The target is RNA polymerase sigma-70 factor, from Planctomycetota.

Target sequence: MPLSSEQFERLIHEHSPALYRVAFRMLGDRHLAEDVLQEAFRSVWTGRAKLDPERSERAWLAAILRRRIIDRWRKKSDVKCVGDSETLDRASFDADPFGNELSAEMQLALDRLPVELKETLLLVVVGELTHREAAETLGVPLGTVLSRVNRARGRLREYLSARQPK

Starting binder, a minibinder: MDEEERRRRRRRIFERFIEQYREKSERFIERFREIRRRADDDDDEDRAEVARQLFLLERHYEQFMSDIQLLRSIFLA

Here is the predicted structure of the unmutated complex.
């Protein structure tokens, strides 16, 4: 069943906000998030005839987006040279008229999570996938998703609380 | 651990994030006034810049939404 241009535009309109939120929190960078989001939708366009209408559209899209995010997330976390780029990006955020100070504290806490906990939490909470949809996207049992979300929430709470000694 | 103390700590975290967003909203309003002034010039390049700035505002709204979603998840267990 071919996907029309109108149907493709509906997928973008309906899912792009949640998928952008996931990409942004996984990568911590607006431009990278836009890049991977565009790449994900390009992949949908080139393979659109294979979409099974009985599967969750967002879980399917999230799986495509996840592959792009993981690739960039590995590159971002590699060497100190990548860290220097992130330092420059943070300085750019500070100069941004809207600033990202509020998001920076949350992002630092998220970046302390193991990647499996971080991605699972973000898919469910930020991407608004059900736990079953996240399990489908990640290729893990439902119980694994439930456990990861619970652990990620606990650790995130601890990390945010650590900035408030008396 | 005292449950009321944990509640108080959670409330202070939430209030800190809310105050930060309140302060940000003032800068958002100032930016929006600048965008409106540029749109009044009725220049094609100014209209393109307005469109870019509105898109940036939309993305900042999504960033704000993600912060609220995460805070709710932490505190509505």
């Amino acid at each position: 069943m071919p996907l029309s241009s109108e149907q493709f535009e509906r997928l973008i309109h309906e899912h792009s906000p949640a998928l952008y939120r996931v990409a942004f929190r996984m990568l911590g960078d607006r431009h990278l998030a836009e890049d991977v989001l565009q790449e994900a939708f390009r992949s949908v366009w080139t393979g659109r005839a294979k979409l099974d209408p009985e599967r969750s559209e967002r879980a399917w899209l999230a799986a495509i987006l996840r592959r792009r995010i993981i690739d960039r997330w590995r590159k971002k976390s590699d060497v100190k040279c990548v860290g220097d780029s992130e330092t420059l990006d943070r300085a750019s955020f500070d100069a941004d008229p809207f600033g990202n100070e509020l998001s920076a504290e949350m992002q630092l806490a998220l970046d302390r999570l193991p990647v499996e906990l971080k991605e699972t939490l973000l898919l469910v909470v930020v991407g608004e996938l059900t736990h079953r949809e996240a399990a489908e996207t990640l290729g893990v049992p439902l119980g694994t998703v439930l456990s990861r979300v619970n652990r990620a929430r606990g650790r995130l709470r601890e990390y945010l609380s650590a900035r408030q000694p008396k | 651990m005292d449950e009321e103390e944990r509640r108080r700590r959670r409330r202070r975290i939430f209030e800190r994030f809310i105050e930060q967003y309140r302060e940000k909203s003032e800068r958002f309003i100032e930016r929006f006034r600048e965008i409106r002034r540029r749109a009044d010039d009725d220049d094609d390049e100014d209209r393109a810049e307005v469109a870019r700035q509105l898109f940036l505002l939309e993305r900042h709204y999504e960033q704000f939404m993600s912060d609220i979603q995460l805070l709710r998840s932490i505190f509505l267990a």

Nothing described here, neither the structures nor the effects of the swaps, has been tested in the laboratory; all of it is computed prediction.

## Variant 1: positions 13, 31, 55 and 59

Four swaps come together: isoleucine 13 to threonine and arginine 31 to phenylalanine in the binder's first helix, and phenylalanine 55 to leucine and arginine 59 to tryptophan in its second. In the parent sequence, Arg59 lies against the target's Tyr20 and forms a salt bridge with its Glu34, which Phe55 also touches. Ile13 and Arg31 make only marginal contact.

The variant is predicted to bind more weakly, so the parent sequence stays. Trp59 reaches the target's Tyr20, Phe24 and Arg30, but the salt bridge is gone and Leu55 has no lasting contact. Losing that charge pairing may outweigh the added aromatic surface, though the four swaps cannot be separated.

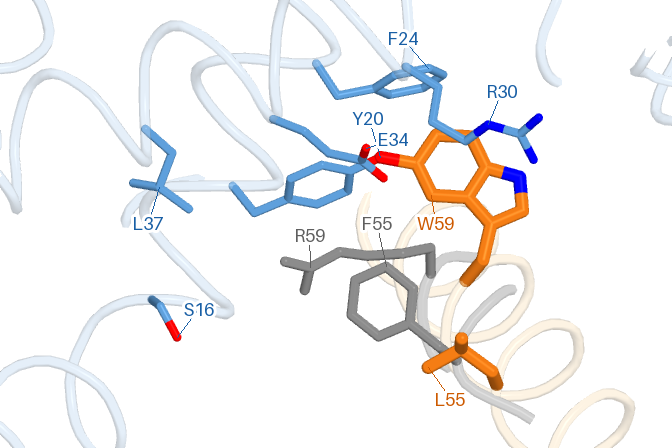
Arginine 59 to tryptophan and phenylalanine 55 to leucine near the target's Tyr20, Arg30 and Glu34, with old side chains gray, new ones orange and target residues blue. Each close-up shows one of several predicted models, with close polar atoms joined by dashes; the discussion ignores those that don't recur across predictions.

## Variant 2: position 31

One swap: arginine 31 to tryptophan, in the first helix. Arg31 grazes the target's Pro97 and Phe98, in a loop.

In silico, this variant performs on a par with the parent sequence, which is kept. Trp31 rests more fully on the same two residues. Aromatic surface suits this greasy patch, yet the extra contact brings no predicted gain, and the contacts do not say why.

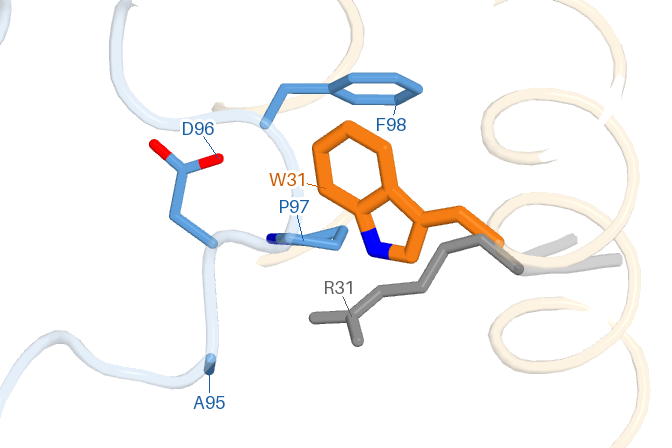
Arginine 31 to tryptophan beside the target's Asp96, Pro97 and Phe98.

## Variant 3: position 74

One swap: isoleucine 74 to tyrosine, near the end of the second helix. Ile74 sits against the target's Leu156 and Arg157, and its backbone hydrogen-bonds to Arg157.

The swap is predicted to destabilize the complex, and the parent sequence stands. Tyr74 touches Arg157 and Leu160 and gains a hydrogen bond to Ser161, but loses both Leu156 and the backbone hydrogen bond. The likely reason is size: the bulkier ring does not settle where isoleucine did.

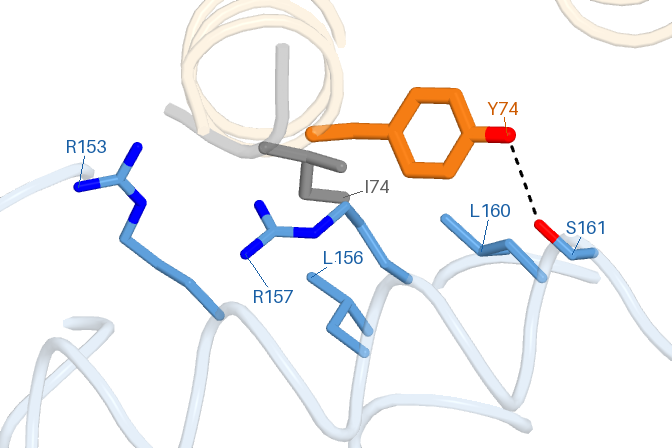
Isoleucine 74 to tyrosine near the target's Leu156, Arg157, Leu160 and Ser161.

## Variant 4: position 71

One swap: leucine 71 to isoleucine, in the second helix. Leu71 lies against the target's Met106.

By the model, the variant is about as likely to bind as the parent sequence, which is retained. Ile71 keeps the contact with Met106. The two side chains are equally greasy and equal in size, which probably explains the small effect.

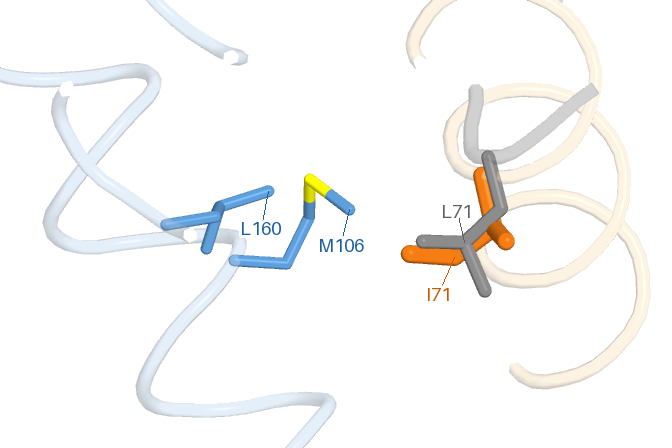
Leucine 71 to isoleucine near the target's Met106 and Leu160.

## Variant 5: positions 17, 27, 63 and 77

Four swaps: phenylalanine 17 to aspartate and arginine 27 to asparagine in the first helix, glutamine 63 to threonine in the second, and alanine 77 to glutamate at the chain's end. Phe17 touches the target's Glu105, Met106 and Leu160; Gln63 touches its Phe24. Arg27 and Ala77 are peripheral.

The model sees essentially no change, and the parent sequence is kept. Thr63 still meets Phe24, while Asn27 and Glu77 add little. Asp17 now sits close to the target's Glu101 and Glu105, a like-charge clash that would be expected to hurt. The contacts do not explain why the group as a whole comes out level.

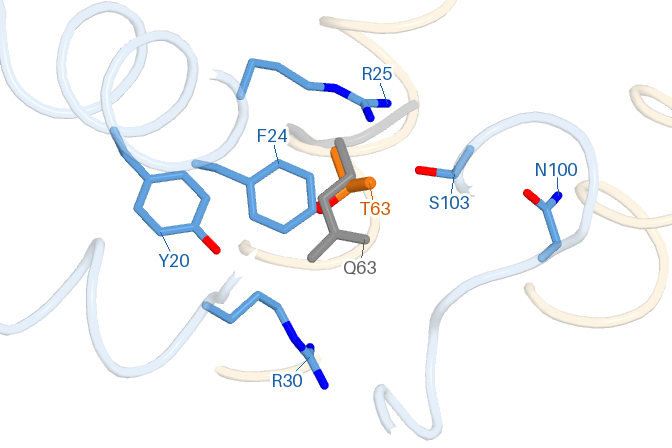
Glutamine 63 to threonine near the target's Tyr20 and Phe24.

## Variant 6: positions 24, 27, 70 and 76

Four swaps: lysine 24 to glutamate and arginine 27 to tyrosine in the first helix, leucine 70 to lysine and leucine 76 to phenylalanine in the second. Lys24 hydrogen-bonds to the backbone of the target's Phe98 and touches Leu102. Leu70 fills a greasy pocket formed by the target's Met106, Leu110, Leu121 and Val126. Arg27 makes slight contact and Leu76 none that lasts.

The variant is much less likely to bind, by the model, and the parent sequence remains. No trustworthy placement emerges, so there are no new contacts to read. A charged lysine in place of Leu70 is a plausible culprit, but the swaps are not tested apart.

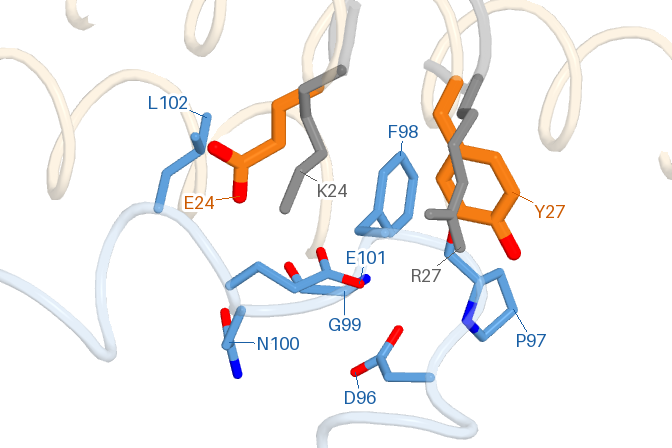
Lysine 24 to glutamate and arginine 27 to tyrosine, laid onto the earlier pose near the target's Pro97, Phe98 and Leu102.

## Variant 7: positions 31, 62, 66 and 71

Four swaps: arginine 31 to serine in the first helix, with glutamate 62 to aspartate, serine 66 to proline and leucine 71 to proline in the second. Glu62 forms a salt bridge with the target's Arg21 and touches Pro17 and Tyr20. Ser66 hydrogen-bonds to the target's Arg25, Leu71 meets Met106, and Arg31 has marginal contact.

The variant underperforms badly in silico, leaving the parent sequence in place. The model cannot settle on a pose. Proline disrupts helices, and two of them in the helix that carries most of the contacts probably matter, though the bundle does not prove it.

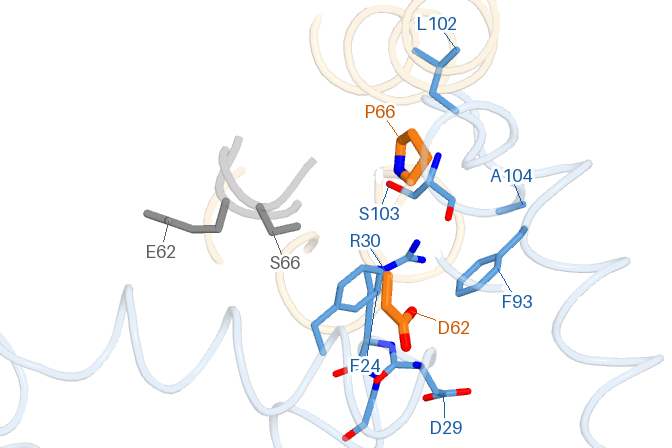
Glutamate 62 to aspartate and serine 66 to proline, laid onto the earlier pose near the target's Phe24, Arg30 and Ser103.

## Variant 8: positions 13, 28, 63 and 74

Four swaps: isoleucine 13 to valine and phenylalanine 28 to methionine in the first helix, glutamine 63 to asparagine and isoleucine 74 to valine in the second. Gln63 touches the target's Phe24, and Ile74 holds Leu156 and Arg157. Ile13 and Phe28 touch the target only lightly.

Predicted binding is roughly unchanged, so the parent sequence carries on. Val74 retains every contact of Ile74, including the backbone hydrogen bond. Asn63 adds a hydrogen bond to the target's Tyr20, and Val13 meets Leu160. All four swaps are modest in size and character, which fits the level result.

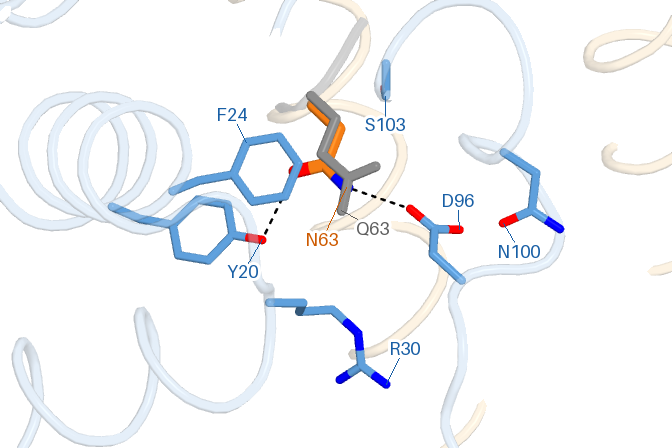
Glutamine 63 to asparagine near the target's Tyr20, Phe24 and Arg30.

## Variant 9: positions 13, 16, 20 and 69

Four swaps: isoleucine 13 to alanine, arginine 16 to glutamine and glutamine 20 to tryptophan in the first helix, and glutamine 69 to serine in the second. Arg16 forms a salt bridge with the target's Glu105, and Gln20 touches Leu102. Gln69 hydrogen-bonds to the target's Arg21, Glu128 and the backbone of Val125. Ile13 is marginal.

The variant is predicted to bind far more weakly, and the parent sequence is unchanged. No reliable pose is found. Serine is probably too short to replace Gln69's network, but the loss of Arg16's charge or the bulk of Trp20 could equally contribute.

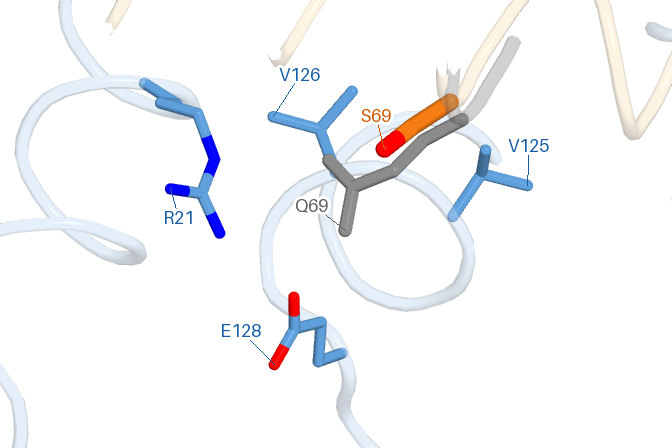
Glutamine 69 to serine near the target's Arg21, Val125, Val126 and Glu128.

## Variant 10: positions 9, 20, 31 and 59

Four swaps: arginine 9 to asparagine, glutamine 20 to leucine and arginine 31 to glutamate in the first helix, and arginine 59 to isoleucine in the second. Arg59 pairs with the target's Glu34 and lies on Tyr20; Gln20 touches Leu102. Arg9 and Arg31 sit at the margin.

This one is less likely to bind, by the model, and the parent sequence holds. Ile59 keeps Tyr20 and reaches Arg30 but cannot form the salt bridge, and Leu20 loses Leu102. The missing charge pair is a reasonable suspect within the group.

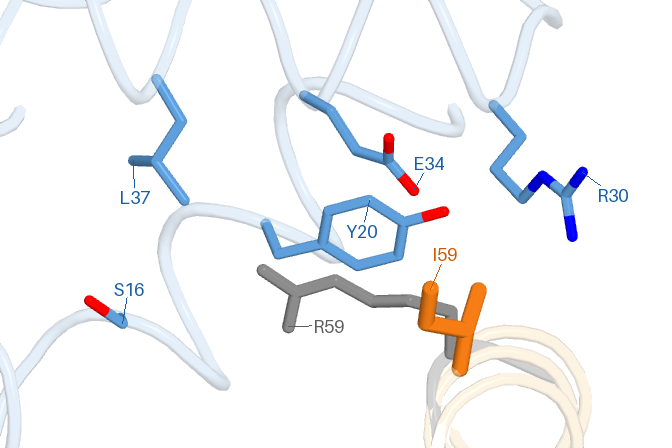
Arginine 59 to isoleucine near the target's Tyr20, Arg30 and Glu34.

## Variant 11: positions 9, 20, 56 and 70

Four swaps: arginine 9 to threonine and glutamine 20 to arginine in the first helix, leucine 56 to valine and leucine 70 to tyrosine in the second. Leu70 occupies the target's greasy pocket, Leu56 touches Arg30, Gln20 touches Leu102, and Arg9 does little.

The swaps together are predicted to destabilize the complex severely; the parent sequence stays. Again the model offers no dependable pose. Tyrosine is larger and more polar than leucine, so it may not fit the pocket, though its share of the loss is unknown.

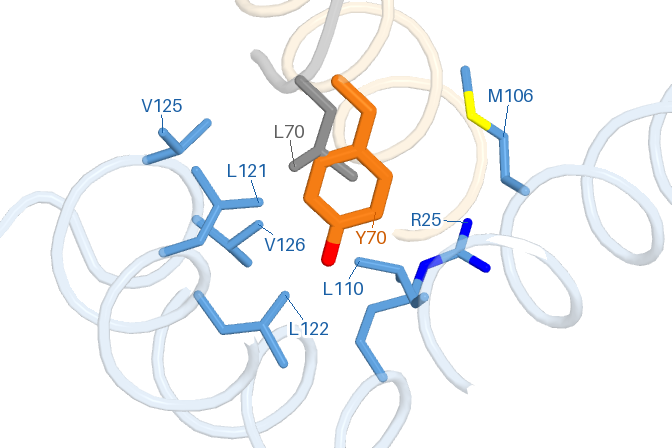
Leucine 70 to tyrosine near the target's Met106, Leu110, Leu121 and Val126.

## Variant 12: position 60

One swap: histidine 60 to arginine, in the second helix. His60 rests on the target's Phe98.

The variant outperforms the parent sequence by a large margin in silico, and it becomes the new parent sequence. Arg60 forms a salt bridge with the target's Asp96, despite lying near the like-charged Arg30. Since this is the only swap, the gain belongs to it, and the new charge pairing is the likeliest reason.

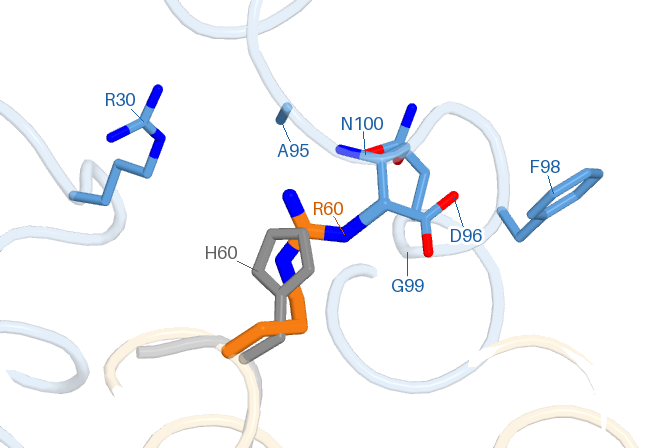
Histidine 60 to arginine near the target's Arg30, Asp96 and Phe98.

## Variant 13: positions 24, 60, 63 and 77

Four swaps: lysine 24 to isoleucine in the first helix, arginine 60 to serine and glutamine 63 to valine in the second, and alanine 77 to glycine at the end. Lys24 now only skims the target's Phe98, Gly99 and Leu102. Arg60 holds Asp96, Gln63 hydrogen-bonds to Tyr20 and touches Phe24, and Ala77 is peripheral.

The variant is predicted to bind more tightly, and all four swaps carry forward in the parent sequence. Ile24 sits on Leu102, Val63 stays on Phe24, and Ser60 returns to Phe98. Greasy side chains facing greasy target residues may help, but no single swap can be credited. The salt bridge to Asp96 is evidently not indispensable in this setting.

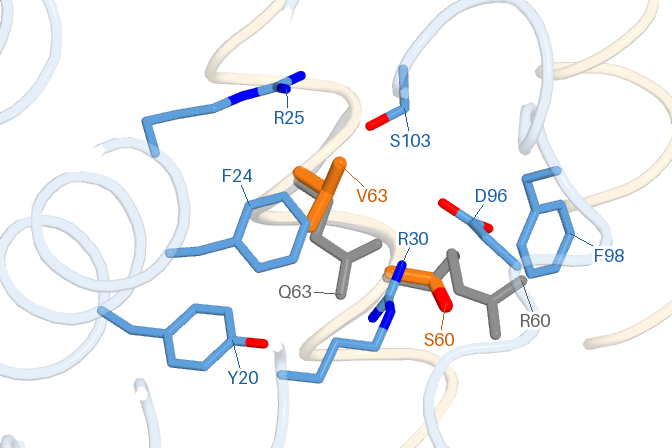
Glutamine 63 to valine and arginine 60 to serine near the target's Tyr20, Phe24, Asp96 and Phe98.

## Variant 14: positions 20, 28, 60 and 69

Four swaps: glutamine 20 to methionine and phenylalanine 28 to methionine in the first helix, serine 60 to asparagine and glutamine 69 to arginine in the second. Gln20 touches the target's Leu102 and Pro165, Ser60 touches Phe98, and Phe28 scarcely meets it. Gln69 keeps its hydrogen bonds to Arg21, Glu128 and the backbone of Val125.

The variant is predicted to bind much more weakly, so the parent sequence is kept. Arg69 gains a salt bridge with Glu128 but crowds the like-charged Arg21 and gives up Gln69's hydrogen bonds. That trade may be costly, though Met20 also loses its contacts.

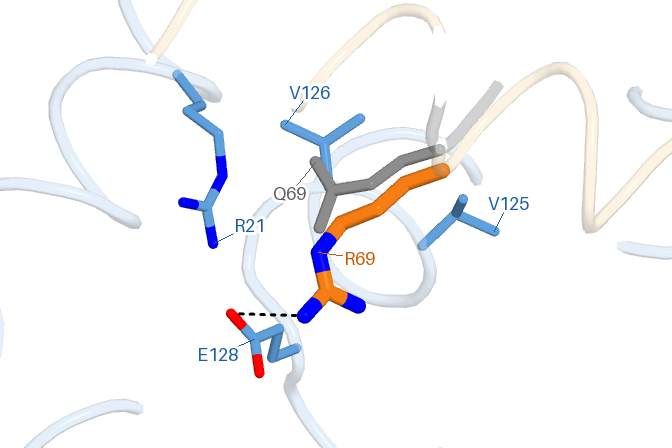
Glutamine 69 to arginine near the target's Arg21, Val125, Val126 and Glu128.

## Variant 15: positions 27, 55, 59 and 67

Four swaps: arginine 27 to tryptophan in the first helix, and phenylalanine 55 to arginine, arginine 59 to leucine and aspartate 67 to serine in the second. Arg27 has no lasting contact. Phe55 touches the target's Glu34, Arg59 pairs with it, and Asp67 forms a salt bridge with Arg25.

The model rates the variant about level, and the parent sequence remains. Trp27 spreads over the target's Ala95 to Phe98, while two salt bridges disappear; Ser67 keeps only a hydrogen bond to Arg25. The new aromatic contact may offset the lost charge pairs.

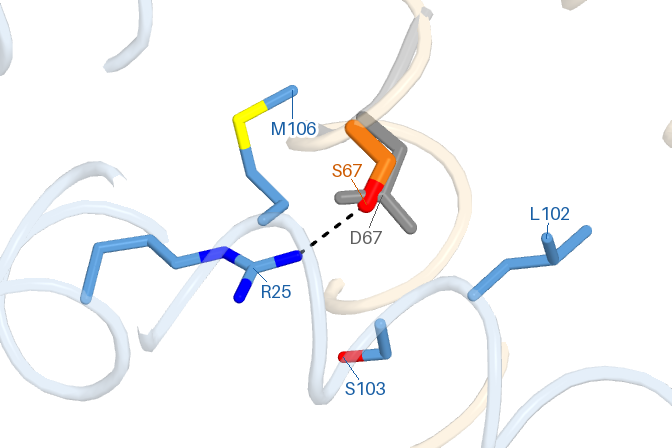
Aspartate 67 to serine near the target's Arg25, Ser103 and Met106.

## The overall best

The best design is variant 13, predicted to bind far more tightly than the starting binder. It differs by lysine 24 to isoleucine, histidine 60 to serine, glutamine 63 to valine and alanine 77 to glycine.

Final binder: MDEEERRRRRRRIFERFIEQYREISERFIERFREIRRRADDDDDEDRAEVARQLFLLERSYEVFMSDIQLLRSIFLG

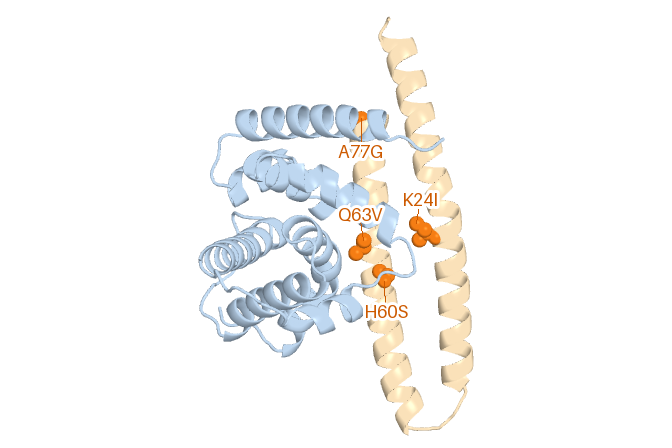
The whole final complex, with the target pale blue, the binder pale orange and the side chains that differ from the start shown as orange spheres.

## What this target wants from a binder

The predictions favor a second helix that carries most of the interface. Its center is Leu70, in the pocket of Met106, Leu110, Leu121, Leu122 and Val126; lysine and tyrosine there appear only in variants that fail badly. Position 71 accepts leucine or isoleucine. Position 74 favors a compact greasy side chain: isoleucine and valine serve, while tyrosine alone weakens predicted binding.

Around that core, polar partners matter. Gln69 is best left alone, since serine and arginine both occur in heavily losing groups. Glu62 and Asp67 pair with the target's Arg21 and Arg25, and Arg59 with its Glu34, although one level variant lacks both Arg59 and Asp67, so neither looks strictly essential.

At position 60, arginine clearly beats histidine in the starting background, and serine works within the final set. Position 63 tolerates small changes and, in the best design, carries valine against Phe24. On the first helix, isoleucine 24 suits Leu102, though its own contribution is not isolated. Extra aromatic surface at position 31 brings no predicted benefit.

What to avoid, as far as grouped swaps can show, is charge in the Leu70 pocket, proline within the second helix, and bulk at position 74.